Reading a nanobody's grip on SdhE, one replacement at a time

The patch of SdhE covered by this nanobody is a mixture. Greasy side chains, among them aromatic rings, a methionine and prolines, sit beside a cluster of acidic residues, with arginines along one edge. The target is the FAD assembly factor SdhE from Alphaproteobacteria, a small helical protein that helps attach the FAD cofactor to succinate dehydrogenase. A binder here has to satisfy both the oily and the charged parts of the surface.

Everything below, structures and outcomes alike, is computed; nothing has been measured at the bench, and whether any of these designs really binds is unknown.

Target, SdhE: MNATNALEIRRKRLMFRSAYRGMKELDLVIGAFSQAYVQGFDADALREYEAILDVPDSDLMDWLCGRSPVPAAMDTPTMRLLMNFDYVKTLR

Starting nanobody: QVQLQESGGGLVQPGGSLRLSCAASGSISSLNSMGWYRQAPGKQREQVATILRSGVPLYADSVKGRFTISRDNAKNTVYLQMNSLKPEDTAVYYCNARRQIDPYSVSESWGQGTQVTVSS

Modelled complex:
């Protein structure tokens, strides 16, 4: 498997995780975000995005809806892209 | 399922320190997250600190600046260093781990808990 195929497999895996987290509101929002952006992510963005998907649902939802600020340690280009996604902005 | 065993709880005076350990029965390097939750009598369980697979720590506001979560993948152990302890920190502390089973399922594991009591 070459490097291009490995990235594509990783993109597909992370898109699947985006749509099927098990919390209905997050599935809709994160699923839509992944459809809009994940195919264009390079390795660095995919690494940042996987860290976002590893966040427990309640913490992630609190950030997306503005109940809590995004921690400085999670303030990455990919996190900023997510926070500025139109669907996410409607949660605030 | 990963089995989790907490240790390091005890009785400490206000302003004191404790270090909790959570030993896992298997590799922790691939888990989505590990962390600590606490529950005081008559209160709901609350998140205290979480360390993500990437190594990024997350903290509840009430413990920021006083508690530090860390991970030793070689020992399959997560630690919670608790400094400047207050009576409000009195609770049973539970270790938690989240594992991605397949693309759409995450399983959760919990330890038995360790008592932390902050009293003069």
């Amino acid at each position: 498997m070459n490097a291009t195929n490995a990235l594509e497999i990783r993109r597909k895996r992370l898109m699947f995780r985006s749509a099927y987290r098990g919390m209905k509101e997050l599935d809709l929002v994160i699923g839509a975000f992944s459809q809009a952006y994940v195919q264009g992510f390079d390795a660095d963005a995919l690494r940042e995005y996987e860290a976002i998907l590893d966040v427990p649902d309640s913490d992630l939802m609190d950030w997306l809806c503005g109940r809590s600020p995004v921690p400085a340690a999670m303030d990455t280009p990919t996190m900023r892209l997510l926070m500025n996604f139109d669907y996410v902005k409607t949660l605030r | 399922q990963v089995q989790l065993q907490e240790s390091g709880g005890g009785l400490v005076q206000p302003g004191g320190s404790l270090r909790l350990s959570c030993a896992a029965s298997g590799s922790i390097s691939s888990l989505n997250s590990m962390g600590w939750y606490r529950q005081a009598p008559g209160k709901q369980r609350e998140q205290v600190a979480t360390i993500l697979r990437s190594g990024v720590p997350l903290y509840a506001d009430s413990v920021k600046g006083r508690f530090t979560i860390s991970r030793d993948n070689a020992k399959n152990t997560v630690y919670l260093q608790m400094n400047s302890l207050k009576p409000e920190d009195t609770a049973v502390y539970y270790c938690n781990a989240r594992r991605q089973i397949d693309p759409y399922s995450v399983s959760e594991s919990w330890g038995q808990g360790t008592q932390v009591t902050v009293s003069s």

Residues are numbered straight along each chain as shown, not by an antibody scheme. In the starting model, CDR1 contributes Asn32, which lies against target Asp54. CDR2 supplies Thr50 against Pro56, Leu52 against Val55 and Met74, Val56 against Ala73 and Met74, and Leu58 against Trp63, while Arg53 forms salt bridges with Glu50 and Asp54. CDR3 brings Arg98 to Pro56, Gln100 to Arg17, Pro103 to Phe16, and Tyr104 to Phe16 and Tyr20. Each candidate below changes the running best, which at the outset is this starting design.

The first candidate is Ser54→Met, in CDR2. Ser54 is a small polar residue that only grazes target Ala51. Per the model, binding after Ser54→Met, relative to the running best, moves sharply downward, so the starting design stays. The modelling finds no dependable placement for the methionine. A likely reason is bulk: a long side chain may not fit where a serine only just meets the target.

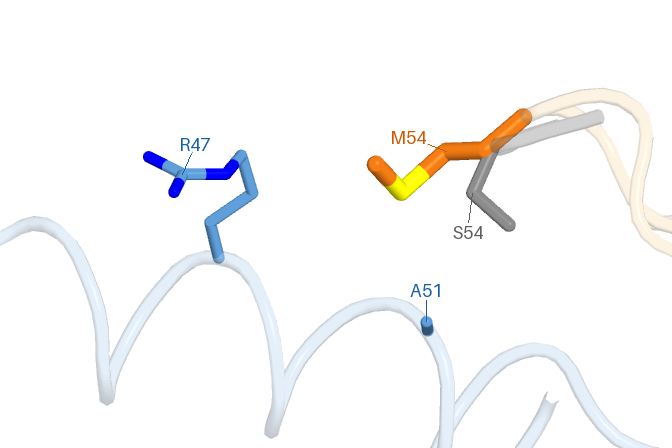
Close-up of Ser54→Met, with the old side chain in gray, the new one in orange, and target residues Arg47 and Ala51 in blue. The close-ups each come from a single predicted structure, whose polar contacts are dashed; the text goes by what most predictions agree on, which may be fewer bonds.

Next comes Leu58→Gly, also in CDR2. Leu58 rests its greasy side chain on target Trp63. For the Leu58→Gly variant, binding to the target probably deteriorates badly, and the running best is unchanged. No trustworthy pose emerges. Glycine has no side chain to offer the tryptophan, so the loss of apolar contact is the probable cause.

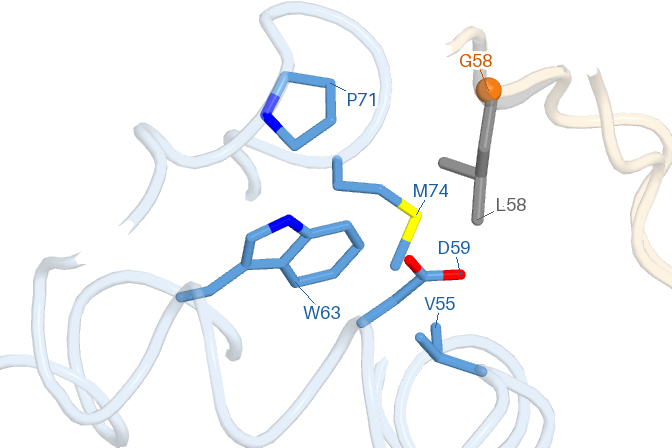
Close-up of Leu58→Gly, laid onto the earlier design's pose, with target residues Val55, Asp59, Trp63, Pro71 and Met74.

The third candidate turns to CDR1 with Asn32→Arg. Asn32 lies against target Asp54. Under Asn32→Arg, predicted affinity for the target holds about steady, and the running best is kept. The arginine still contacts Asp54, but it also comes near target Arg17 and Arg21, which carry the same positive charge. Attraction to the aspartate and repulsion from the arginines may roughly cancel.

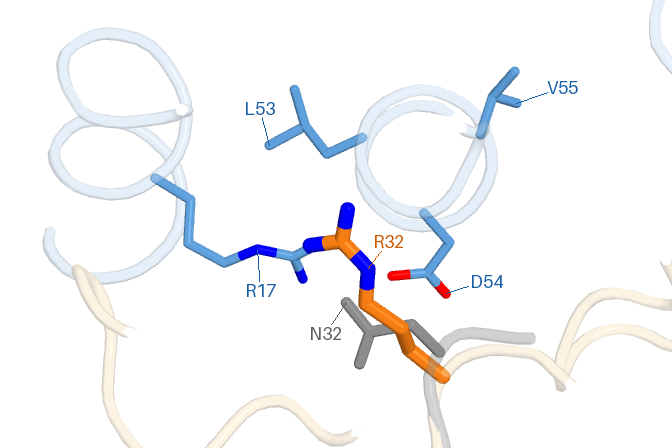
Close-up of Asn32→Arg, with target residues Arg17, Leu53, Asp54 and Val55.

The same position is then tried as Asn32→Tyr, again replacing the asparagine beside Asp54. Per the model, binding after Asn32→Tyr, relative to the running best, moves far downward, and the candidate is dropped. The model cannot place this variant reliably. Since arginine is also large, size alone is a poor explanation; tyrosine's rigid aromatic ring may simply suit this polar, charged spot less well.

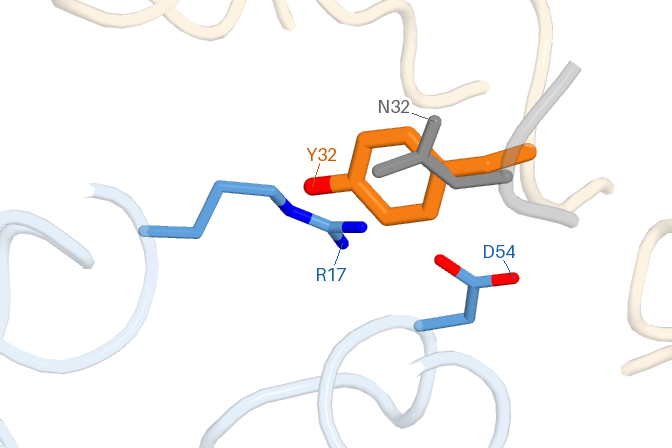
Close-up of Asn32→Tyr, with target residues Arg17 and Asp54.

In CDR3, the next replacement is Arg98→Gly. Arg98 lays its long side chain over target Pro56. For the Arg98→Gly variant, binding to the target probably worsens by a wide margin, so the starting design remains the running best. The glycine makes no lasting contact. Nearby, Ser33 moves onto Pro56, and Tyr37 and Gln47 engage Asp59, but Val56 loses Ala73 and Met74, and Gln100 loses its hydrogen bond to Arg17. The new contacts apparently do not make up for the missing side chain.

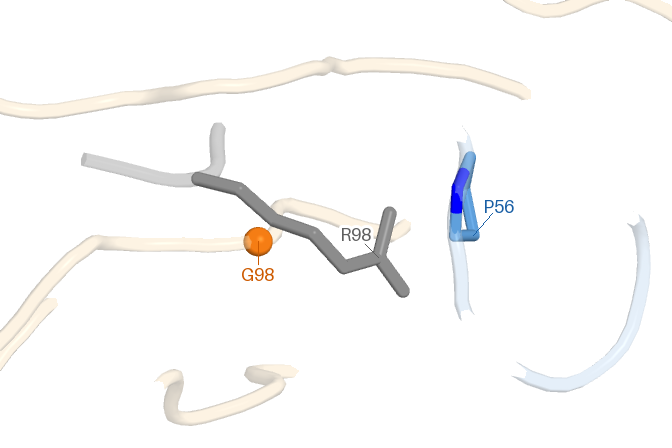
Close-up of Arg98→Gly, with target residue Pro56.

Further along CDR3 is Tyr104→Met. Tyr104 sits against two target aromatics, Phe16 and Tyr20. Under Tyr104→Met, predicted affinity for the target goes up clearly, and this candidate becomes the running best. The methionine touches the same two rings, while neighboring Pro103 gains contact with target Arg13 and a backbone-to-backbone hydrogen bond with Arg17. Methionine is flexible and apolar, which may let it settle against the rings while the loop sits closer.

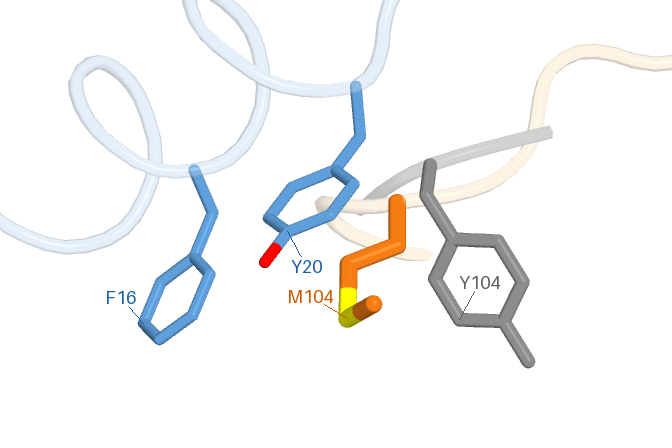
Close-up of Tyr104→Met, with target residues Phe16 and Tyr20.

With Met104 carried forward, Leu52→Trp is tried in CDR2. Leu52 fits against target Val55 and Met74. Per the model, binding after Leu52→Trp, relative to the running best, moves steeply downward, and Leu52 is retained. No reliable pose is found. Tryptophan is just as willing to meet greasy neighbors but much larger, so crowding is the likelier problem.

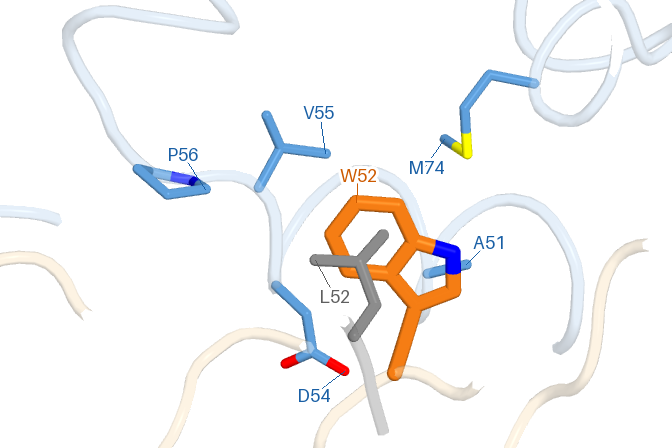
Close-up of Leu52→Trp, with target residues Ala51, Asp54, Val55, Pro56 and Met74.

Attention returns to position 58 with Leu58→Asp. In the running best, Leu58 contacts target Asp59 as well as Trp63. For the Leu58→Asp variant, binding to the target probably falls away heavily, and the running best stands. The variant has no settled pose. An aspartate gives up the apolar contact with Trp63 and puts a negative charge near Asp59, which is negative too.

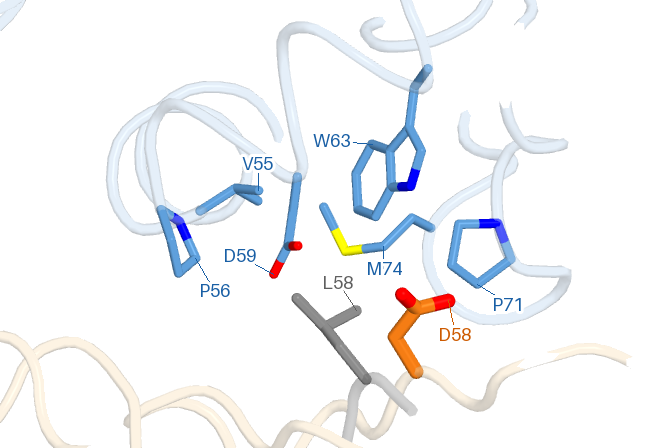
Close-up of Leu58→Asp, with target residues Val55, Pro56, Asp59, Trp63, Pro71 and Met74.

Leu52→Ser tests the opposite end of the size range at position 52, where leucine meets Val55 and Met74. Under Leu52→Ser, predicted affinity for the target goes down severely, and the leucine stays. Again the model offers no firm placement. Serine is short and polar, so it probably leaves the two greasy target residues without a partner. Together with the tryptophan result, this suggests a site suited to a mid-sized apolar side chain.

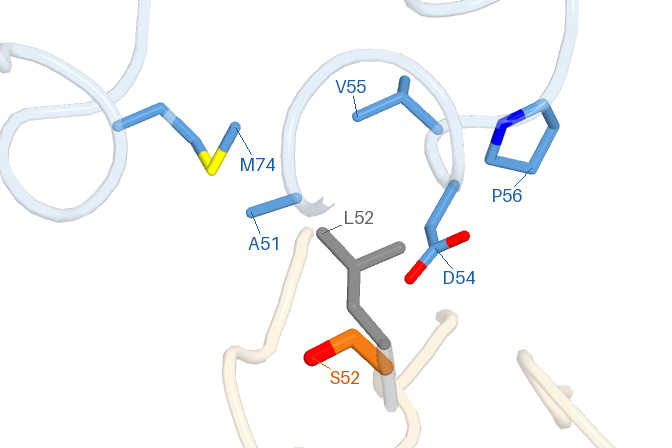
Close-up of Leu52→Ser, laid onto the earlier design's pose, with target residues Ala51, Asp54, Val55, Pro56 and Met74.

Leu58→Lys puts a positive charge where the leucine touches Asp59 and Trp63. Per the model, binding after Leu58→Lys, relative to the running best, moves far downward, leaving the running best in place. No confident arrangement appears. Opposite charge near Asp59 might have helped, but it evidently does not compensate; the loss of a compact greasy side chain seems to matter more.

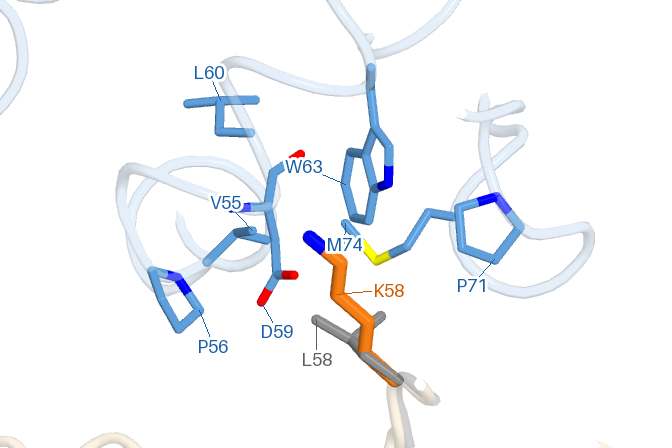
Close-up of Leu58→Lys, laid onto the earlier design's pose, with target residues Val55, Pro56, Asp59, Leu60, Trp63, Pro71 and Met74.

Arg99→Lys is a conservative replacement in CDR3: both residues are long and positively charged, and Arg99 has no lasting contact with the target. For the Arg99→Lys variant, binding to the target probably drops substantially, so Arg99 is kept. Lysine makes no steady contact either. Asn32 gains a hydrogen bond to Asp54, but Arg53 no longer lies against Asp54, and Pro103 loses both Arg13 and its backbone hydrogen bond with Arg17. Why so mild a swap should disturb these neighbors is not clear from the contacts.

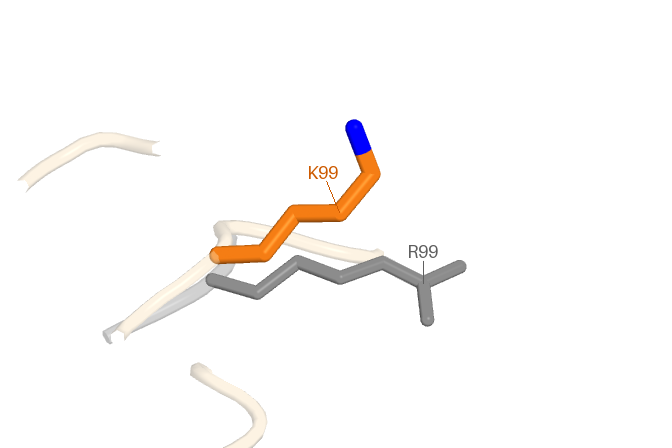
Close-up of Arg99→Lys, where no target residue is close enough to be drawn.

Leu58→Pro keeps position 58 apolar while changing its shape; the leucine contacts Asp59 and Trp63. Under Leu58→Pro, predicted affinity for the target goes down markedly, and the candidate is set aside. The proline still meets Trp63 and adds Pro71 and Met74. Elsewhere, Thr50 loses Pro56, Val56 loses Met74, and Gln47 gives up its hydrogen bond to Asp59, though Asn32 and Tyr37 gain bonds to Asp54 and Asp59. Proline's stiff backbone may shift the loop at the neighbors' expense.

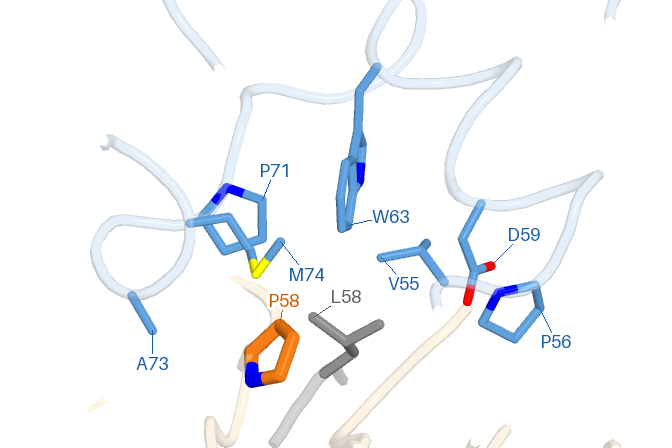
Close-up of Leu58→Pro, with target residues Val55, Pro56, Asp59, Trp63, Pro71, Ala73 and Met74.

In CDR3, Gln100→Glu exchanges a neutral side chain for a negative one of similar size. Gln100 hydrogen-bonds to target Arg17 and lies against it. Per the model, binding after Gln100→Glu, relative to the running best, moves strongly downward, so the glutamine remains. This happens even though the glutamate forms salt bridges with Arg13 and Arg17. Pro103 loses its backbone hydrogen bond with Arg17, but the contacts alone do not explain so large a fall.

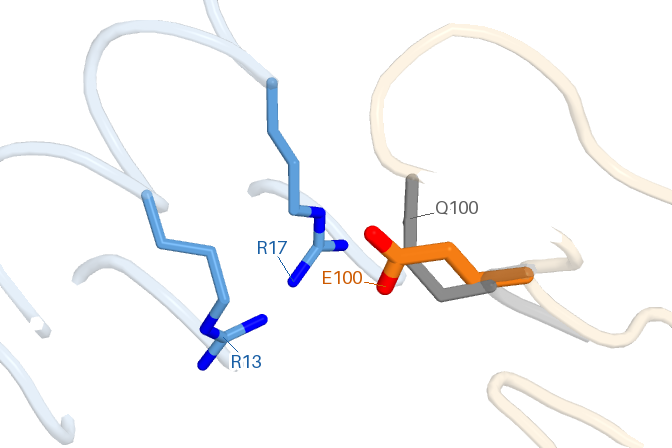
Close-up of Gln100→Glu, with target residues Arg13 and Arg17.

Thr50→Val, in CDR2, swaps a hydroxyl for a methyl group at nearly constant size. Thr50 sits against target Pro56. For the Thr50→Val variant, binding to the target probably improves plainly, and it becomes the running best alongside Met104. Valine keeps the contact with Pro56, and no other contact changes. A fully apolar side chain is probably a better match for the proline.

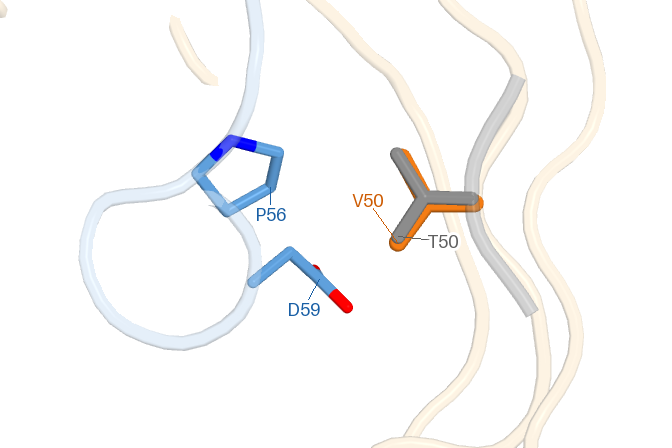
Close-up of Thr50→Val, with target residues Pro56 and Asp59.

The new valine is then itself replaced, as Val50→Asp, at the same place against Pro56. Under Val50→Asp, predicted affinity for the target goes down drastically, and Val50 holds its place. The model gives no dependable pose. A charged side chain is a poor partner for proline, and target Asp59 nearby may add repulsion.

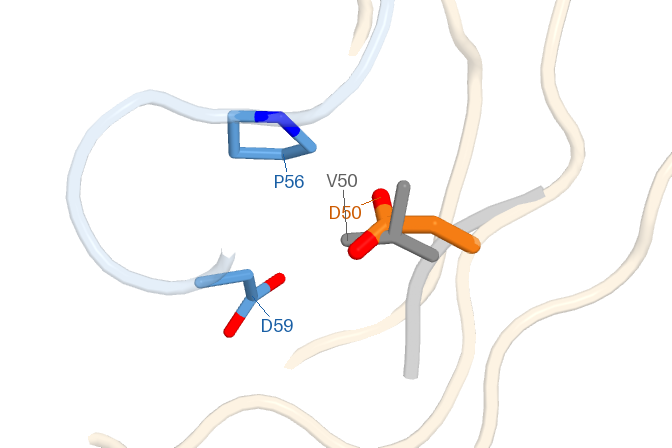
Close-up of Val50→Asp, with target residues Pro56 and Asp59.

Gln100→Trp brings a large aromatic to the position where glutamine bonds to and lies along Arg17. Per the model, binding after Gln100→Trp, relative to the running best, moves well downward, and Gln100 stays. The tryptophan touches Arg17 and Leu53, and Asn32 gains a hydrogen bond to Asp54. In return, Pro103 loses Arg13 and its backbone bond with Arg17, and Met104 loses Phe16. The bulky ring may push the rest of CDR3 out of place.

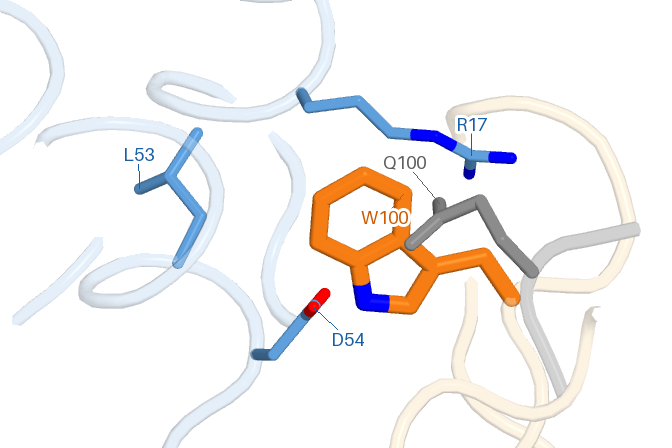
Close-up of Gln100→Trp, with target residues Arg17, Leu53 and Asp54.

Ser54→Tyr revisits the serine that just brushes Ala51. For the Ser54→Tyr variant, binding to the target probably declines greatly, and the running best is unchanged. No settled pose is found. Methionine and tyrosine differ in chemistry but both are much larger than serine, which again points to limited room.

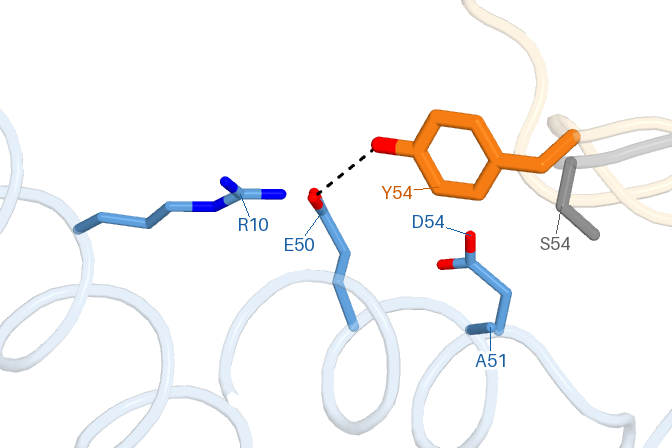
Close-up of Ser54→Tyr, with target residues Arg10, Glu50, Ala51 and Asp54.

The overall best is therefore the starting nanobody with Thr50→Val + Tyr104→Met, predicted to bind far better than the start, with a confidently modelled interface.

Final nanobody: QVQLQESGGGLVQPGGSLRLSCAASGSISSLNSMGWYRQAPGKQREQVAVILRSGVPLYADSVKGRFTISRDNAKNTVYLQMNSLKPEDTAVYYCNARRQIDPMSVSESWGQGTQVTVSS

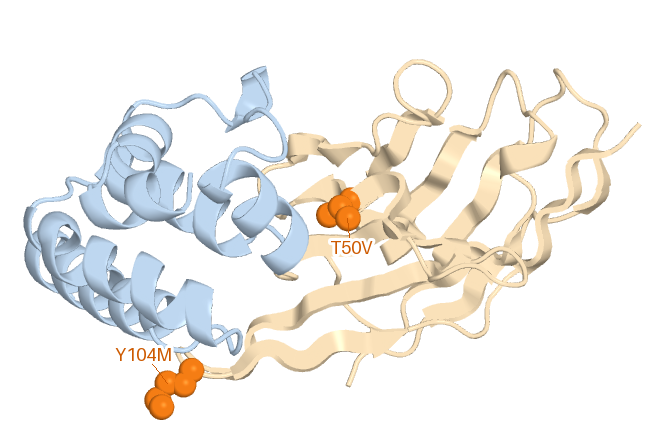
The whole final complex, with the target in pale blue, the binder in pale orange, and the side chains that differ from the start as orange spheres.

What does this target want from a binder? The predictions favor a greasy CDR2 core. Position 58 does best with leucine over Trp63; glycine, aspartate, lysine and proline all fail there, so apolar character alone is not enough. Position 52 favors a mid-sized apolar residue against Val55 and Met74, neither as small and polar as serine nor as large as tryptophan. Position 50 prefers valine against Pro56, accepts threonine less well, and should not carry an aspartate. Position 54 is best left small.

In CDR3, methionine at 104 is favored over tyrosine against Phe16 and Tyr20. Glutamine at 100 suits Arg17 better than glutamate or tryptophan, a warning that an added salt bridge need not help. Arg98 is worth keeping over glycine, and Arg99 over lysine, though the reason for the latter remains open. In CDR1, position 32 tolerates asparagine or arginine beside Asp54, but not tyrosine. Arg53, with its salt bridges to Glu50 and Asp54, and Val56, against Ala73 and Met74, were never varied themselves; their contacts make them sensible to keep, but their importance is untested.